# Side-chain substitutions in a nanobody against the autoimmune regulator

The target was the HSR domain of the mouse autoimmune regulator. Its site combined two helical regions with loops near both ends of the chain.

Target sequence: MAGGDGMLRRLLRLHRTEIAVAIDSAFPLLHALADHDVVPEDKFQETLRLKEKEGCPQAFHALLSWLLTRDSGAILDFWRILFKDYNLERYSRLHSILDGFPKDVD

Starting nanobody: EVQLVESGGGLVKPGGSLRLSCAASGFTLSNAFNFWFRQAPGKEREFVSAIYTDGSTYYADSVKGRFTISRDNAKNSLYLQMNSLRAEDTAVYYCVTFIVRGRRLNDYWGQGTLVTVSS

In silico complex, binder last:
């Protein structure tokens, strides 16, 4: 397939567990993903139920595994939302994942 | 400052071709992730194509085999060759760039260029 798995999808697969461990609260990330139609209502509720049962990292690992099966637009939107200022402030460990993205040089 | 300026949109018949261009200034396009998005009237913006820093490309299923993204590093420009155009390709097309500045991922968008596919 031309383009194969795409670099944004590869980065999500590579960092899936690291992201999930960094997310210690569903708010604001899950709600922002729902607001932007990245996560539909049924998946939103499923993730909340799993968070209650298994804890937040396990719920988000499952959510990100599901997201990896979505189209490239959804994955791109996920990255845009993940790195919004309020998510970076709430989940400070996400800063290390930002290092995998191209930096403005010169 | 970062600027992205699209051009090349217009009216074309189904089955026709257009080539969109995006001139970048204020940064080096090949050091960023570059995308084309589109937005049809009354619809959400949707992903069309990507070219990454390593030159690899990716396409939405709806455009695979018909559209080709490319980058000319000497001209600091991004292109989208659109072939076998269909009515459903009618949209405003946006050049989009992801680049980290100031400890955050910045997404820069051009003004858009209108593509109309109609008999």
């Amino acid at each position: 397939m031309a383009g194969g798995d795409g670099m944004l999808r590869r980065l999500l697969r590579l960092h899936r567990t690291e992201i999930a461990v960094a997310i210690d609260s569903a708010f604001p990330l899950l709600h922002a993903l729902a607001d932007h139609d990245v996560v539909p209502e049924d998946k939103f509720q499923e993730t909340l139920r799993l968070k209650e049962k298994e804890g937040c990292p396990q719920a988000f690992h499952a959510l990100l595994s599901w997201l990896l099966t979505r189209d490239s637009g959804a994955i791109l939107d996920f990255w845009r939302i993940l790195f919004k200022d309020y998510n970076l402030e709430r989940y400070s460990r996400l800063h290390s994942i930002l290092d995998g993205f191209p930096k403005d040089v010169d | 400052e970062v600027q992205l300026v699209e051009s090349g949109g217009g009216l074309v018949k189904p089955g026709g071709s257009l080539r969109l261009s995006c001139a970048a200034s204020g940064f080096t396009l090949s050091n960023a992730f570059n995308f084309w998005f589109r937005q049809a009237p009354g619809k959400e913006r949707e992903f069309v194509s990507a070219i990454y820093t390593d030159g690899s490309t990716y396409y939405a299923d709806s455009v695979k085999g018909r559209f080709t993204i490319s980058r000319d590093n000497a001209k600091n420009s991004l292109y989208l060759q659109m072939n076998s155009l269909r009515a459903e390709d009618t949209a405003v097309y946006y050049c989009v760039t992801f680049i980290v500045r100031g400890r955050r991922l910045n997404d820069y968008w051009g003004q858009g260029t209108l593509v109309t596919v109609s008999s």

All structures and outcomes here were computed rather than measured, so real binding may differ. Numbering is sequential along each chain, and residues belong to the nanobody unless marked as the target's.

## Design 1

F35H, T53L, D54L and R101N were made together. F35 had touched target L8 and L76, T53 target P102, and D54 target M7, while R101 formed a salt bridge with target D104.

With this set included, the binder was predicted to fall far below the start. No reliable pose emerged, perhaps because hydrophobic packing and a charge pair were disturbed at once.

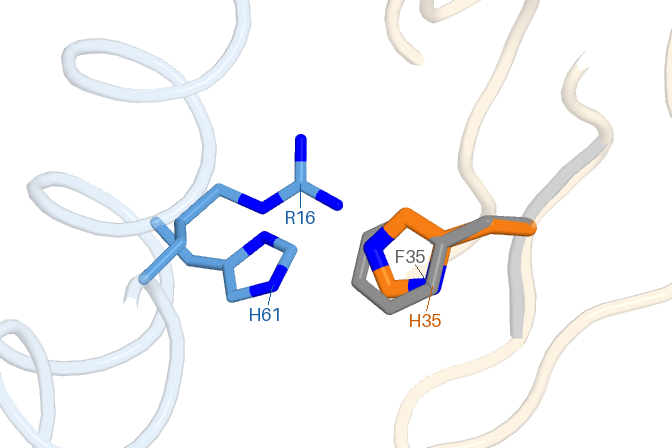
F35H near target R16 and H61, with the old binder laid onto the new pose (old side chain gray, new orange, target blue). Dashes in these pictures mark polar contacts in a single prediction; some don't hold up in repeat predictions, and the text doesn't count them.

## Design 2

Y58Q, R101D, R103T and D107Y came next. Y58 had hydrogen-bonded to target S72, R103 had grazed the surface, and R101 and D107 had paired with target D104 and R80.

The predicted effect on binding was strongly unfavorable. The pose was uncertain, though reversing a charge beside target D104 may have contributed.

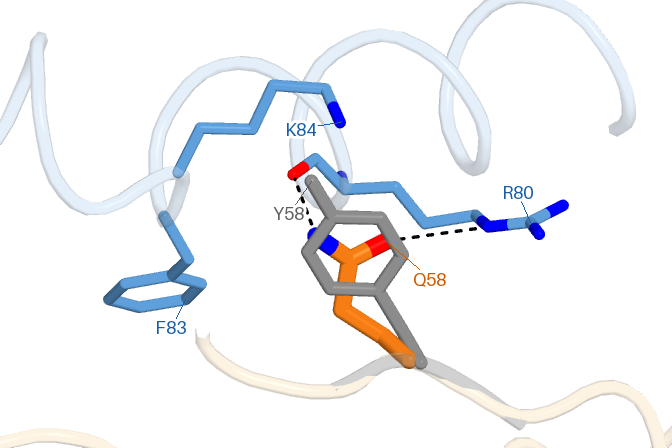
Y58Q near target R80, F83 and K84, with the old binder laid onto the new pose.

## Design 3

A32G and I99M changed an alanine that brushed target P102 and an isoleucine resting on target K103 and D104.

In modelled binding, the advantage went to the start. M99 kept only target D104, and the pose shifted, costing F33 and F35 hydrophobic contacts. Neither substitution could be singled out.

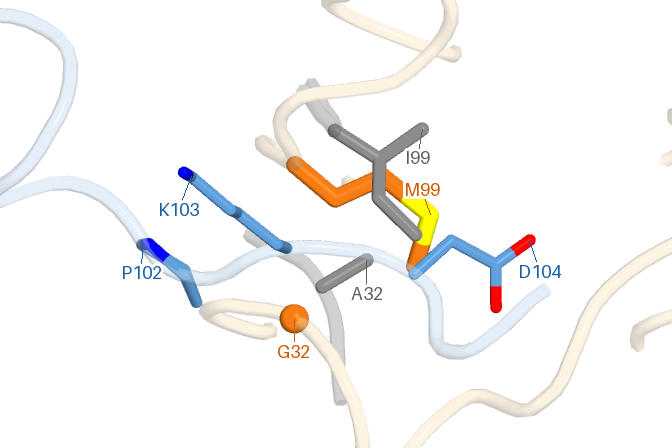
I99M and A32G beside target P102, K103 and D104.

## Design 4

This design combined Y58D, F98L, I99M and R104T. Y58 had lain along target G4 to G6, F98 on target L76 and R80, and I99 on target K103 and D104. R104 had paired with target D85.

With these included, the binder was predicted to far outbind the start, and it became the best design so far. In a shifted pose, D58 formed a salt bridge with target R10 and a hydrogen bond to the target's M7 backbone. L98 met target L8, L76 and F101, while T104 lay against target K84 and D85. Charge pairing and hydrophobic fit plausibly both helped.

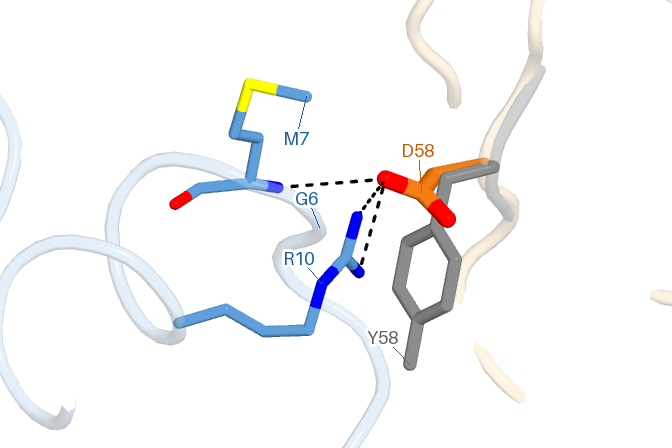
Y58D near target G6, M7 and R10, with the old binder laid onto the new pose.

## Design 5

R103H and T104M altered CDR3, where R103 had skimmed the surface and T104 had touched target K84 and D85.

The pair was computed to be unfavorable for binding. Both new residues made only glancing contact, suggesting that methionine did not replace threonine's close fit.

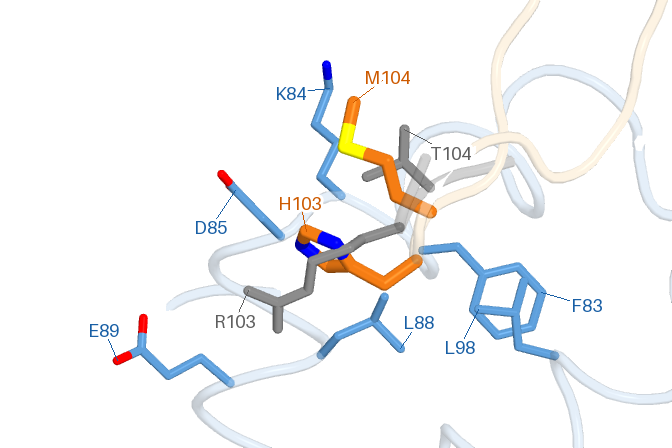
T104M and R103H near target K84, D85, L88 and L98.

## Design 6

N31F replaced a CDR1 asparagine that grazed target P102, K103 and V105.

The predicted advantage stayed with the best design so far. F31 settled on target V105, but the pose moved and R45 lost a salt bridge with target D77, possibly outweighing the gain.

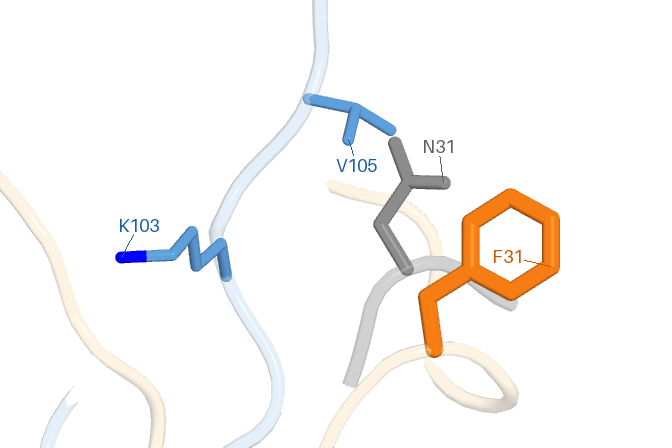
N31F beside target K103 and V105.

## Design 7

N31R put a positive charge at the same lightly engaged position.

As long as it carried N31R, this binder was expected to underperform the best design so far. Arginine found no firm partner, and D58 lost its hydrogen bond to target M7, but the cause remained unclear.

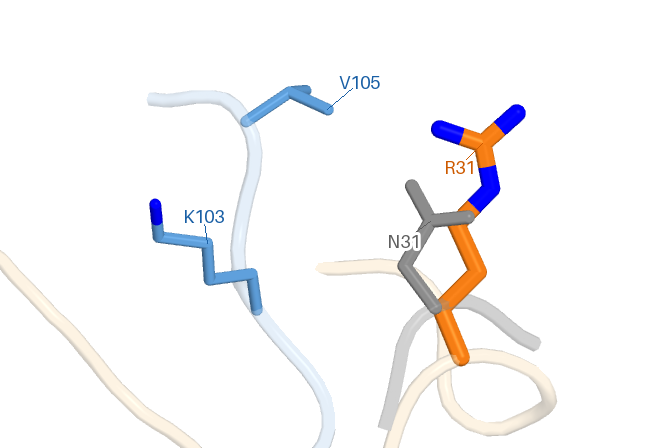
N31R beside target K103 and V105.

## Design 8

A32G alone removed the methyl group near target P102.

Its predicted effect was favorable, and it was carried forward. G32 still only brushed that proline, so the contacts did not explain the gain. Glycine's backbone freedom may have suited CDR1 in this background.

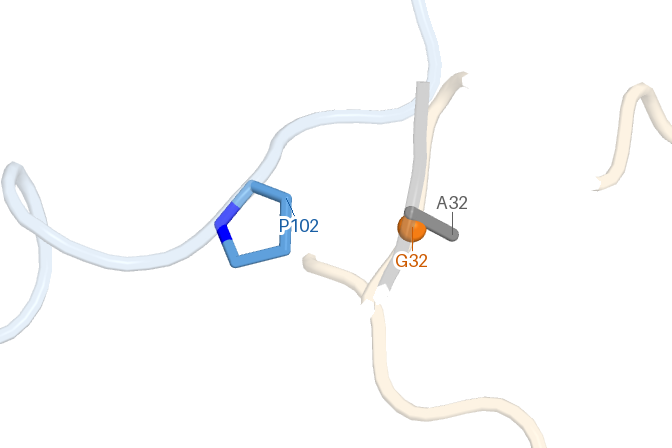
A32G beside target P102.

## Design 9

N31W, Y52N, D58R and R103Y were combined. N31 had made light contact, Y52 had hydrogen-bonded to target M7, and D58 and R103 had paired with target R10 and D85.

The best design so far held a large predicted advantage. W31 reached target D104 and V105, but the hydrogen bond and both salt bridges vanished. R58 now faced target R10, where like charges probably repelled.

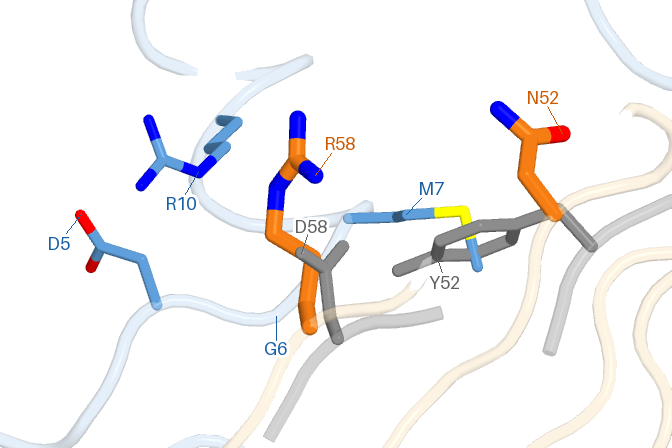
D58R and Y52N near target G6, M7 and R10.

## Design 10

This design carried F33W, D58F, M99V and N106E. F33 had touched target M7 and P102, D58 target G6 and R10, and M99 target D104. N106 had no steady partner.

With these included, the binder was predicted to track the best design so far closely, and none was kept. W33 added target L8, L11 and F101, while F58 gave up the salt bridge, so gain and loss may have cancelled.

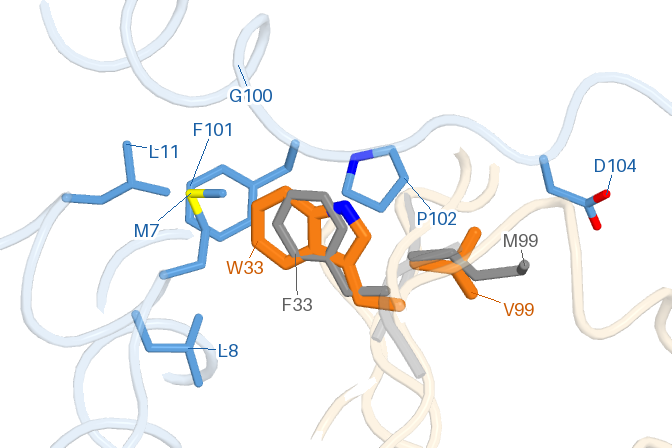
F33W and M99V near target L8, L11, F101 and D104.

## Design 11

N31V, F33K, M99L and V100K all lay near the target's C-terminal loop. F33 had touched target M7 and P102, and V100 had nestled against target L98 and F101 to K103.

The modelled effect was strongly unfavorable. K100 gained a salt bridge with target D99, but the pose shifted, pulling F35 off target L8 and F37 off target L76. Placing lysines against hydrophobic surface was probably costly.

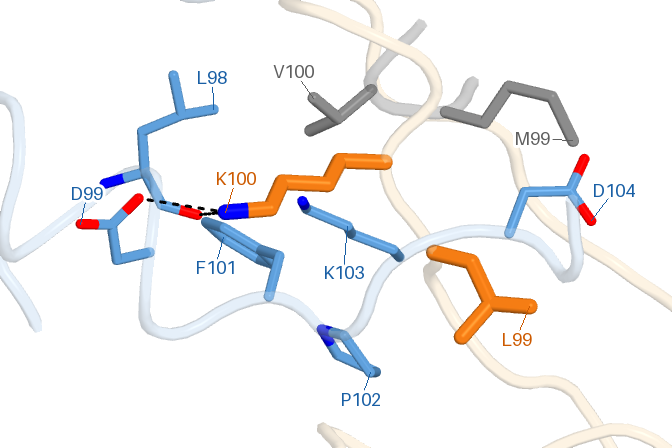
V100K and M99L near target L98, D99, F101 and D104.

## Design 12

M99V alone shortened a side chain resting on target D104.

Against the best design so far, predicted binding was a tie, and M99 stayed. Valine touched target K103 and D104, suggesting that this position tolerated either shape.

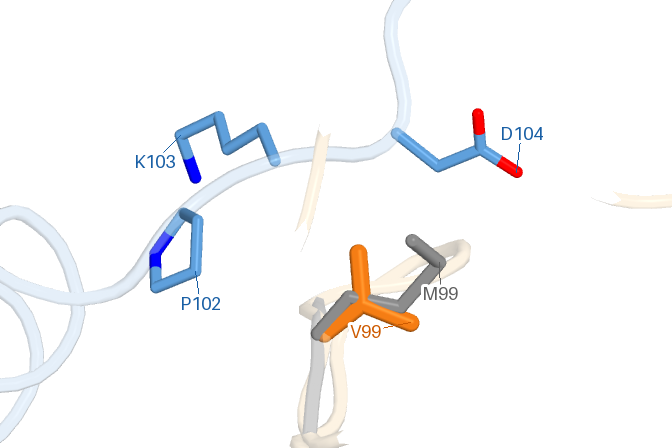
M99V beside target P102, K103 and D104.

## Design 13

V100I enlarged the valine against target L98 and F101, and D107V replaced an aspartate that paired with target R80 and lay near target L76 and D77.

A slight predicted advantage went to the variant, and both substitutions were kept. I100 preserved valine's contacts, including backbone hydrogen bonds to target P102 and D104. V107 rested on target L76 and R80. Relief of repulsion from target D77 may have offset the lost salt bridge, though neither substitution was tested alone.

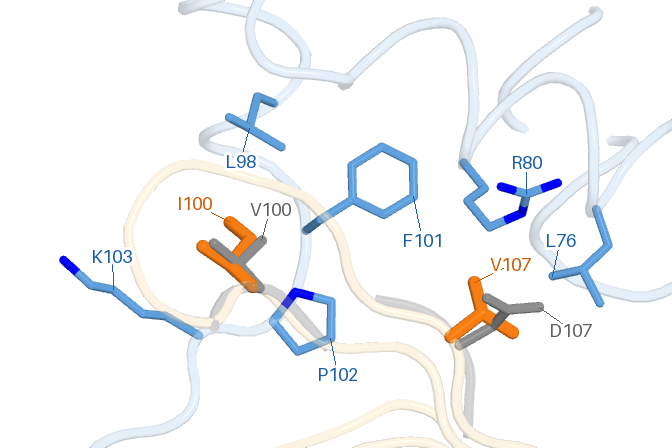
V100I and D107V near target L76, R80, L98 and F101.

## Design 14

F33W alone enlarged the ring touching target M7 and P102.

The computed effect was slightly favorable, and W33 was carried forward. It also reached target L8, L11 and F101, probably covering this hydrophobic patch more fully.

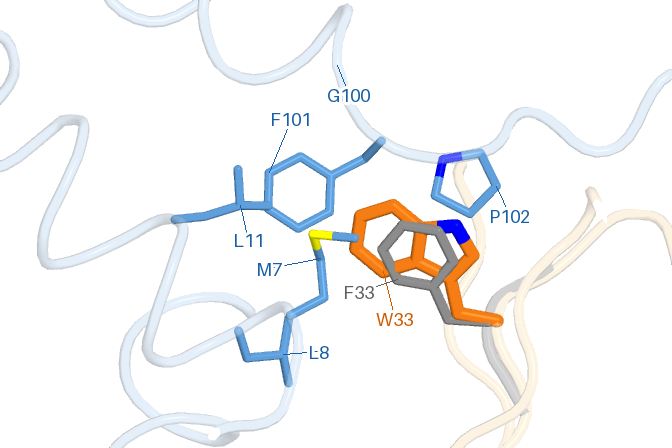
F33W among target M7, L8, L11, F101 and P102.

## Design 15

L98Y replaced the leucine seated against target L8 and F101.

In predicted binding, the advantage lay with the best design so far. Y98 added packing and a hydrogen bond at target L76, but L105 lost target W79 and V107 lost target L76. The bulky ring may have displaced its CDR3 neighbors.

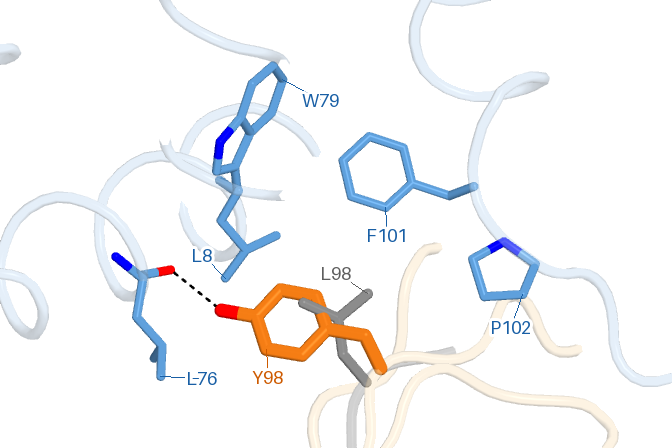
L98Y near target L8, L76, W79 and F101.

## Design 16

N31R and I100V changed an asparagine now hydrogen-bonded to target D104 and the isoleucine against target L98 and F101.

With both included, the binder was expected to match the best design so far, and neither was kept. R31 formed salt bridges with target D104 and D106, while V100 retained isoleucine's contacts. Either both effects were small or they offset each other.

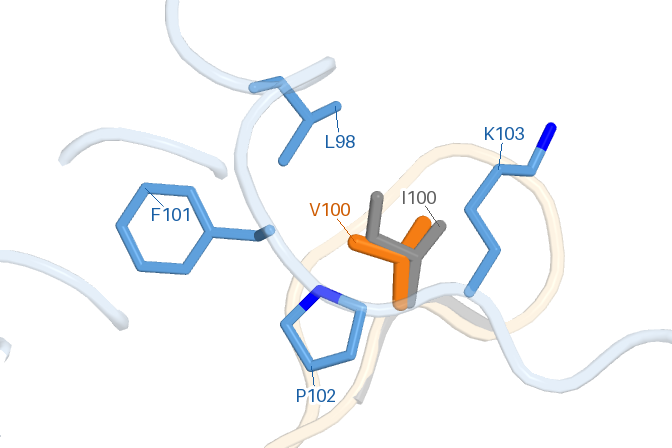
I100V beside target L98, F101, P102 and K103.

## What the predictions favored

Design 14 was the best overall and was predicted to bind far better than the start. It carried A32G, F33W, Y58D, F98L, I99M, V100I, R104T and D107V.

Final nanobody: EVQLVESGGGLVKPGGSLRLSCAASGFTLSNGWNFWFRQAPGKEREFVSAIYTDGSTDYADSVKGRFTISRDNAKNSLYLQMNSLRAEDTAVYYCVTLMIRGRTLNVYWGQGTLVTVSS

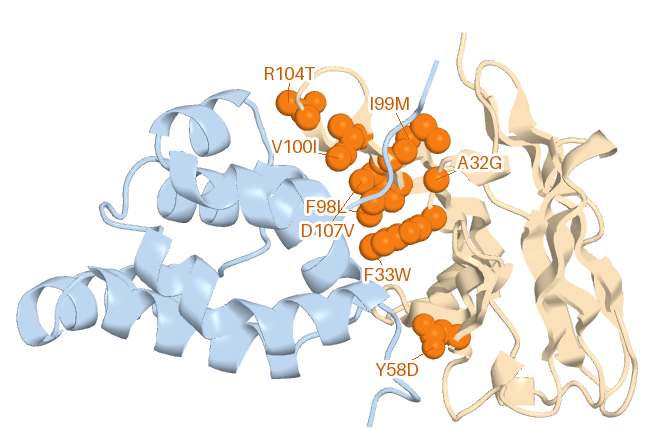
The final complex, with the target pale blue, the binder pale orange and the side chains that differ from the start as orange spheres.

The predictions favored hydrophobic cover for target M7, L8 and F101, with tryptophan at binder position 33 and leucine rather than tyrosine at 98. Isoleucine or valine suited position 100, whose backbone paired with the target's C-terminal loop, and F37, L105 and V107 covered the helix from target L76 to F83.

Around this core, the favored design placed D58 opposite target R10 and R101 opposite target D104, although neither pairing was tested in isolation. Glycine was preferred at 32, and 99 accepted methionine or valine.

The predictions argued against phenylalanine or arginine alone at 31 and, on evidence from combined substitutions, against lysines at 33 and 100 or a positive charge at 58.